# Design review: a minibinder against a putative Bacillota transcriptional regulator

Target sequence, possibly a single domain of the regulator: MTRHKRERFKQLRRAYGTQDKVGAAVGVTGTMIRYIENGNATPSGKLMLKLSFLFDTPVNELFPDVEMEAQSEAVLDALR

Starting minibinder, 79 residues: SEEEKAEAFVKELIKEFKKLLKEVNPKGGEPSKKDKAKALRLLLENFVDIAKKHGVSQKTMTSKMYKVNGLRYSLKRQQ

Here is the predicted structure of the unmutated complex.
């Protein structure tokens, strides 16, 4: 049911290299990348952003399984 | 309340974004999508620290981070 929830992450990670290589690029272990990739851990906000920048891919595509509370869109309107 | 903290957080995000826009587009004309994407990347680099300053929950910070990050990527795709 929740299997493959981070499929885009896995595809981009495979294109970049090993889990150890990604870990080195963002300052964590390859084991941590394995946990994140397989959905067993959710990265912190800073690590989440580093991975988004590394893969040039928005966090909602990398981590679609992370629940987001519905919020006012005032921040988007003001930034436009 | 969490809502009040979130409002203060968003107000500081807007202020910082406007400051960053001036830094990337010093002539002050209408900023390009490229300028906006650059300013949003710089804003995102400080996002967690600004969130900590206002004491917003991880859920609030993550939700707004997703929206700002998505906006940046949307602007990059349109170039």
């Amino acid at each position: 049911m929740t299997r493959h929830k981070r499929e885009r992450f896995k595809q981009l990670r495979r294109a970049y290299g090993t889990q150890d290589k990604v870990g080195a690029a963002v300052g964590v272990t390859g084991t941590m990348i394995r946990y994140i990739e397989n959905g067993n851990a959710t990265p912190s906000g800073k690590l989440m952003l580093k991975l988004s920048f590394l893969f040039d891919t928005p966090v909602n595509e990398l981590f679609p399984d992370v629940e987001m509370e519905a919020q006012s869109e005032a921040v988007l309107d003001a930034l436009r | 309340s969490e809502e009040e903290k979130a409002e203060a957080f968003v107000k500081e995000l807007i202020k910082e974004f406007k400051k960053l826009l001036k830094e990337v587009n010093p002539k002050g004309g209408e900023p390009s999508k490229k300028d906006k994407a650059k300013a949003l990347r710089l804003l995102l680099e400080n996002f967690v620290d600004i969130a900590k300053k206002h004491g917003v929950s991880q859920k609030t910070m993550t939700s707004k981070m997703y929206k700002v990050n998505g906006l940046r990527y949307s602007l990059k795709r349109q170039q």

## The site

The site on this putative transcriptional regulator combined two largely nonpolar helical patches with a more polar stretch between them. Target G45, M48, L49 and F53 formed one patch, which faced binder helices 2 and 3. Target V75, L76, A78 and L79 formed the other, near the C-terminus, and faced helices 1 and 3. Helix 3 also ran along the intervening stretch, where binder K76, R77 and K59 made salt bridges with target D56, E61 and E69, respectively.

Every structure and binding outcome described here was predicted by computation, and none was measured. Each step applied mutations to the working design, meaning the best binder so far, and was judged against it. Mutations always refer to the binder.

## The middle of helix 3

Step 1 was T62V, and its predicted consequence for complex formation was negligible. Binder T62 only grazed target V66, as did the similarly sized valine, so trading a hydroxyl for a methyl group seemed to matter little in this setting. Elsewhere, binder R72 lost its packing against target F53. The starting sequence remained the working design.

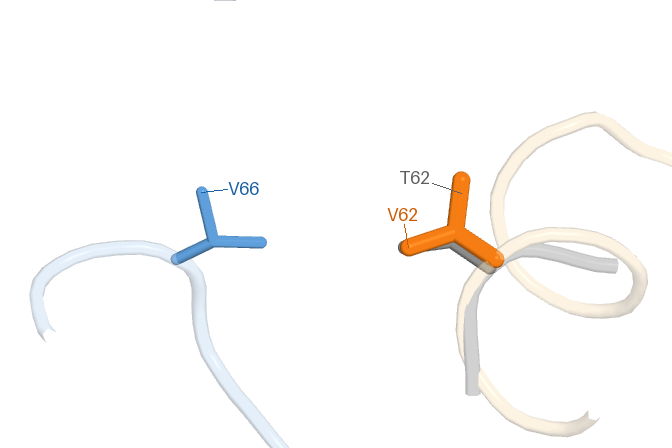
T62V beside target V66, with the old side chain in gray, the new one in orange and the target in blue. These views use one predicted model apiece and draw its polar contacts as dashes; the text follows the consensus of the predictions, so the two can differ.

In step 2, it would seem that N69W left predicted affinity far lower. Binder N69 had hydrogen-bonded to target S52 and to the backbone of target V59, while also resting against that valine. The mutant could not be placed reliably on the target. A small amide can both donate and accept hydrogen bonds, and the bulky indole probably could neither fit the space nor reproduce that bonding. N69 was retained.

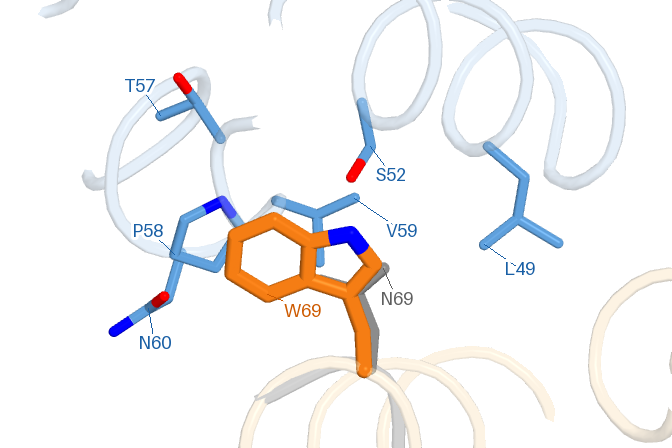
N69W laid onto the earlier design's pose, among target L49, S52, T57, P58, V59 and N60.

## The target backbone at A78 and G45

Grafting I14Q+Q58E onto the working design in step 3 improved its modelled grip on the target. In helix 1, I14 had packed against target A78, and glutamine kept that packing while adding a hydrogen bond to the alanine's backbone. In helix 3, Q58 had lacked a steady partner, whereas glutamate hydrogen-bonded to the backbone of target G45.

Other contacts shifted too. Binder L43 and L44 came to lie against target L79 and L49, respectively. Binder V48 left target G45, binder D49 lost its salt bridge to target K46, and binder K59 stopped packing against target E69. The new backbone bonds and leucine contacts plausibly outweighed these losses, although neither mutation could be credited alone. Both were carried forward.

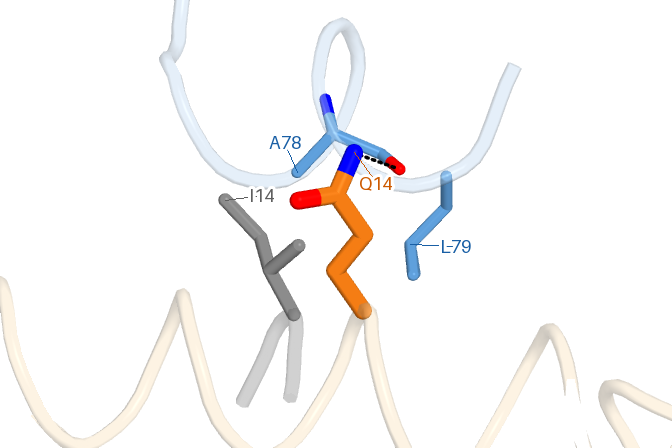
I14Q next to target A78 and L79.

## The packing face of helix 3 and its helix 1 flank

The M65P+Y66I mutant of step 4 was expected to bind less avidly than the working design. Binder M65 had covered target G45, M48 and L49, and binder Y66 had lain against target V59, N60 and M68. Neither replacement held a steady contact, and the binder adopted a different pose. Proline lacks the backbone NH that a helix uses for hydrogen bonding, and isoleucine has less reach than tyrosine, so either could have contributed. The pair was dropped.

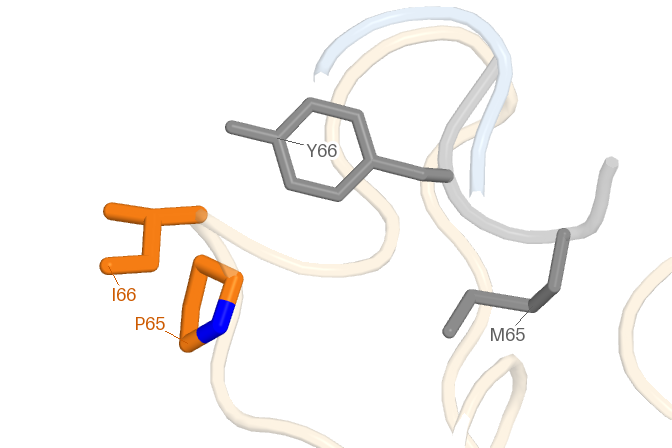
M65P+Y66I with the old binder laid onto the new pose, where no target residue was near enough to draw.

Step 5 brought V68T+Y73K, which was predicted to bind more loosely than the working design. Binder V68 had packed against target V75 and L79, but the more polar threonine found no lasting partner. Binder Y73 had lain along target D56, T57 and P58, hydrogen-bonding to D56 and to the backbone of target S52 and T57. In the altered pose, lysine instead packed against target E69 and formed a salt bridge with it. That charge pair apparently did not make up for what the two positions had given up, and neither mutation was kept.

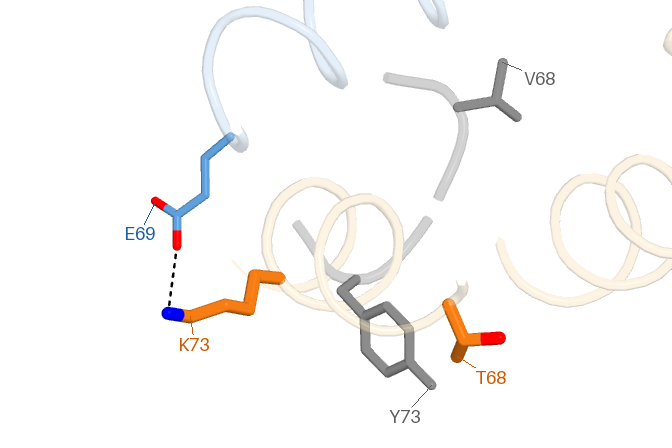
V68T+Y73K and target E69, with the old binder laid onto the new pose.

For F17L+M65L, in step 6, the computed binding outlook was strongly negative. F17 in helix 1 had rested on target L79, and M65 in helix 3 on target G45, M48 and L49. No dependable pose emerged for the mutant. Leucine preserved the nonpolar character of both positions, which suggested that shape mattered at one or both: it offers neither the flat face of phenylalanine nor the flexible, unbranched reach of methionine. The working design stood.

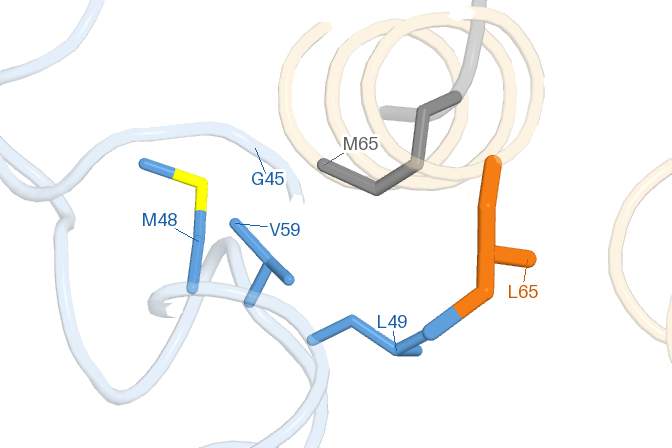
M65L with target G45, M48, L49 and V59.

Step 7 combined F17Y+E58Q, and the predicted consequence for complex formation was a loss. Tyrosine preserved the packing of binder F17 against target L79 and added a hydrogen bond to that leucine's backbone. Returning binder position 58 to glutamine, however, reduced its hydrogen bond with the backbone of target G45 to a glancing contact. The missing bond was the likelier cause, since a carboxylate is a stronger acceptor than an amide, but this step did not separate the mutations. Both were set aside.

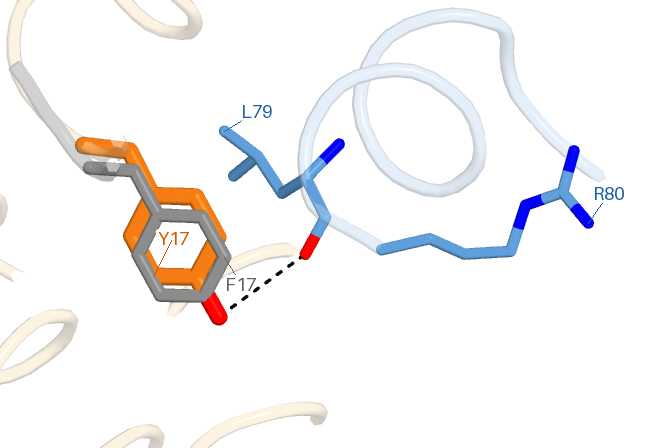
F17Y beside target L79 and R80.

## Helix 2 against target F53 and L79

In step 8, R41I appeared to leave modelled affinity much lower. Binder R41 had packed against target F53, and with isoleucine the complex had no trustworthy arrangement. Arginine can lay its long chain and flat, charged tip against an aromatic ring, which a short, branched side chain may have been unable to match despite being more hydrophobic. R41 stayed.

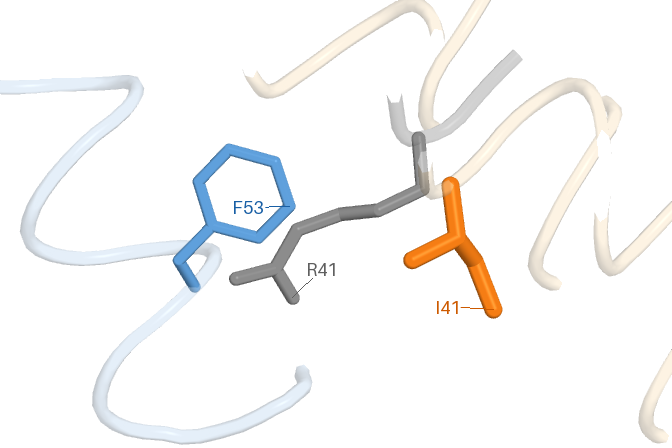
R41I with target F53.

Introducing L43F in step 9 greatly loosened the working design's predicted grip. Binder L43 had been in contact with target L79, while the phenylalanine variant could not be positioned with confidence. The larger, rigid ring may have crowded either the interface or the binder's own helices, and the contacts could not distinguish these possibilities. Leucine was retained.

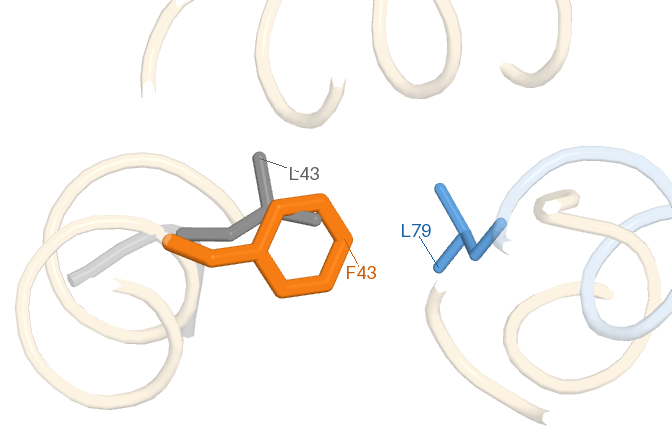
L43F laid onto the earlier design's pose, beside target L79.

## The target's C-terminal helix and acidic stretch

The Q14F+K67R mutant of step 10 was expected to bind far less avidly than the working design. Phenylalanine at binder position 14 still packed against target A78 but could not supply glutamine's hydrogen bond to the backbone. Binder K67 had lain across target E73, V75 and L76, whereas arginine touched target S72 and formed a salt bridge with target D77.

Binder T62 and M65 gained packing against target M48 and V59, respectively, and binder L43 lost target L79. A poorer fit along the target's C-terminal helix was a reasonable reading, though it could not be assigned to either mutation. Neither was carried forward.

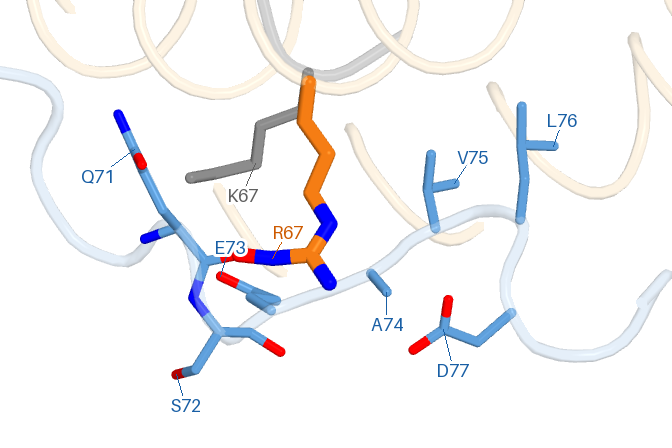
K67R alongside the target segment from Q71 to D77.

In step 11, it would seem that R77Y left computed affinity far lower. Binder R77, near the end of helix 3, had packed against target P58 and formed a salt bridge with target E61. The tyrosine variant yielded no reliable pose. A ring might still pack against proline, but it carries no positive charge to pair with glutamate, which probably mattered beside this acidic stretch. R77 was kept.

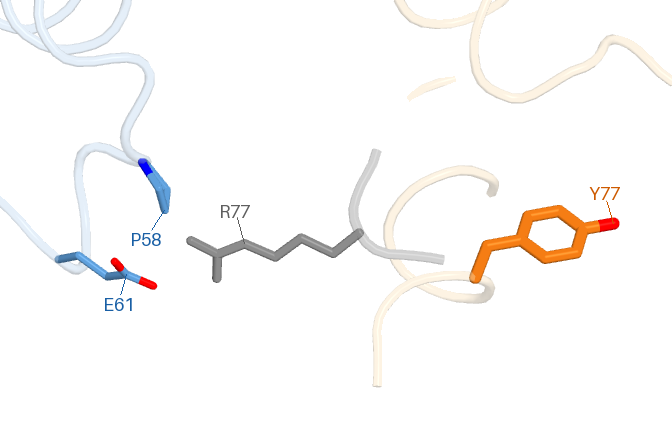
R77Y laid onto the earlier design's pose, near target P58 and E61.

## Along the target helix from G45 to F53

Step 12 applied T62V to the working design, which now carried I14Q+Q58E, and the predicted binding outlook was positive. Here binder T62 had packed against target G45, while valine only brushed target G45 and M48. Nearby, binder M65 gained packing against target V59.

The same mutation had been neutral in step 1, so its value evidently depended on the surrounding sequence. Valine's own light contacts did not explain the gain, although a small resettling of helix 3 might have. T62V joined the working design.

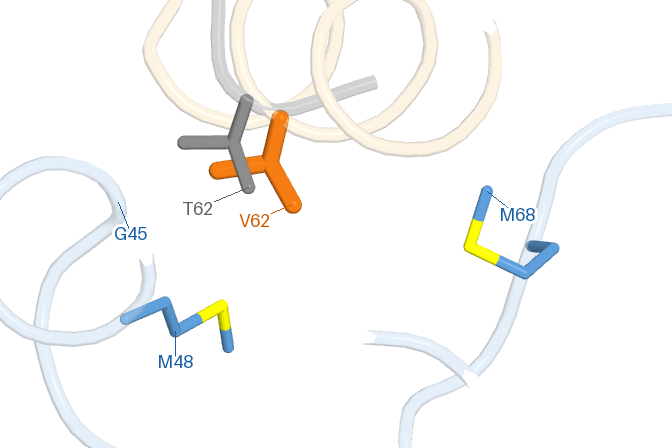
T62V with target G45, M48 and M68.

Step 13 paired F47I+R72Y, and the computed consequence for complex formation was a gain. Binder position 47, in helix 2, only skimmed target L49 before and after, and position 72, in helix 3, likewise stayed at the fringe of target F53. Around them, binder L44 gained packing against target F53 as binder E45 lost it, and binder Y73 lost its hydrogen bond to target D56.

A leucine may have suited the target's aromatic ring better than a glutamate did, but the mutated residues' own contacts offered no explanation. Both mutations were carried forward, with their separate contributions unknown.

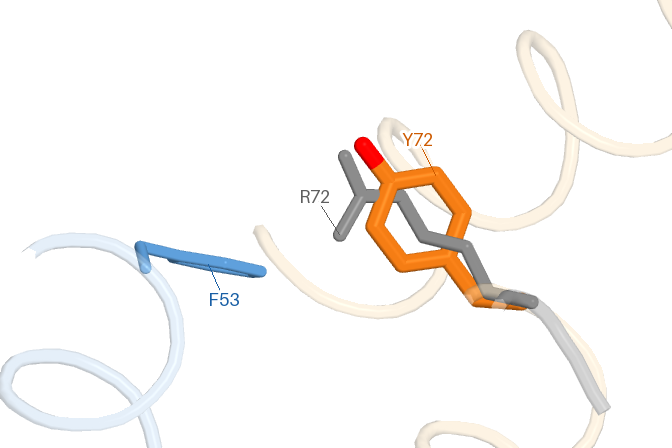
R72Y beside target F53.

## Around target V59 and L79

In step 14, N69G+Y72N appeared to leave predicted affinity much lower. Glycine removed the amide that had bonded to target S52 and the backbone of target V59, while asparagine replaced a tyrosine that had only lightly met target F53. No credible pose remained. Together with step 2, this pointed toward binder N69 as an anchor, although glycine's flexibility or Y72N could also have weakened helix 3. The pair was discarded.

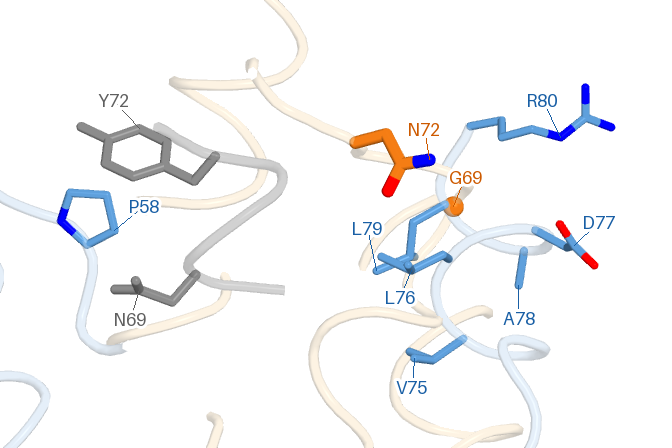
N69G+Y72N laid onto the earlier design's pose, with target P58 and the target segment from V75 to R80.

Placing Y66Q on the working design in step 15 left its modelled grip essentially unchanged. Binder Y66 had packed against target M48, V59, N60, V66 and M68 and hydrogen-bonded to the backbone of target F63. Glutamine kept only the packing against target V59 and M68. Binder K59 also lost its contact with target E69, which had reappeared in the working design. The contacts did not explain why these losses cost so little, a reminder that a well-connected residue need not be indispensable. With no gain, Y66 stayed.

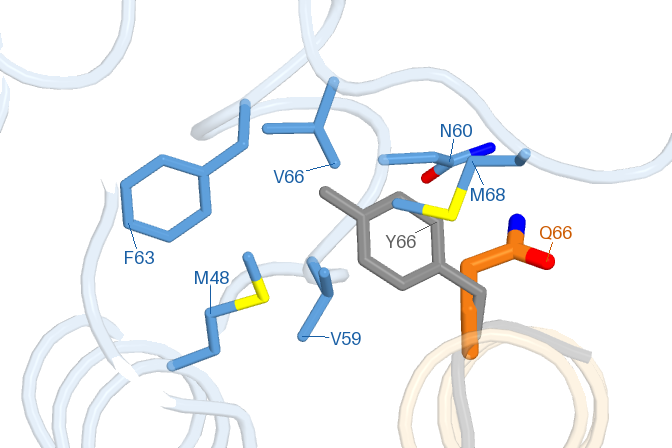
Y66Q among target M48, V59, N60, F63, V66 and M68.

For F17Y alone, in step 16, the predicted binding outlook was neutral. Both rings packed against target L79, and this time the tyrosine made no hydrogen bond to the target. That tolerance strengthened the suspicion that E58Q had caused the loss in step 7, although the surrounding sequence had since changed. F17 was retained.

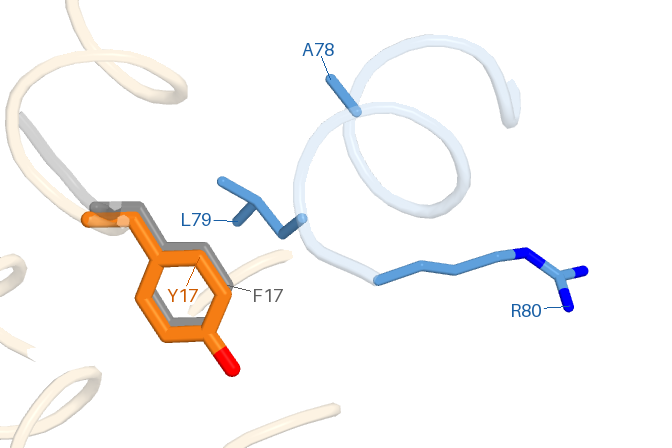
F17Y beside target A78, L79 and R80.

## The whole interface

The best design overall carried I14Q+F47I+Q58E+T62V+R72Y. It was predicted to bind far better than the starting minibinder, and its interface was modelled with confidence.

Final sequence: SEEEKAEAFVKELQKEFKKLLKEVNPKGGEPSKKDKAKALRLLLENIVDIAKKHGVSEKTMVSKMYKVNGLYYSLKRQQ

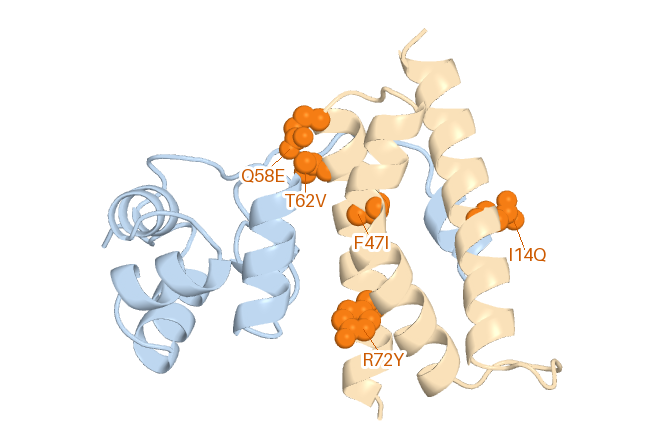
The final complex, with the target in pale blue, the binder in pale orange and the side chains that differ from the start as orange spheres.

## What the target wants from a binder

The predictions favored an interface carried mainly by helix 3. They favored a small amide at binder position 69 for target S52 and the V59 backbone, and arginine at 77 for target P58 and E61. Paired mutations gave less direct support for methionine at 65, a small nonpolar residue at 68 and tyrosine at 73. Binder Q14 and E58, favored together, supplied hydrogen bonds to the target backbone at A78 and G45.

On the other helices, the predictions favored binder R41 against target F53 and binder L43 against target L79, with either phenylalanine or tyrosine at binder position 17. Binder V62 helped only in the later sequence, I47 and Y72 helped as a pair, and position 66 tolerated glutamine.

The predictions argued against bulky rings at binder positions 43 and 69, a short, branched residue at 41 and loss of the positive charge at 77. Proline and glycine within helix 3 also looked best avoided, though each was tried only alongside another mutation. New salt bridges did not rescue variants that gave up established packing and backbone hydrogen bonds.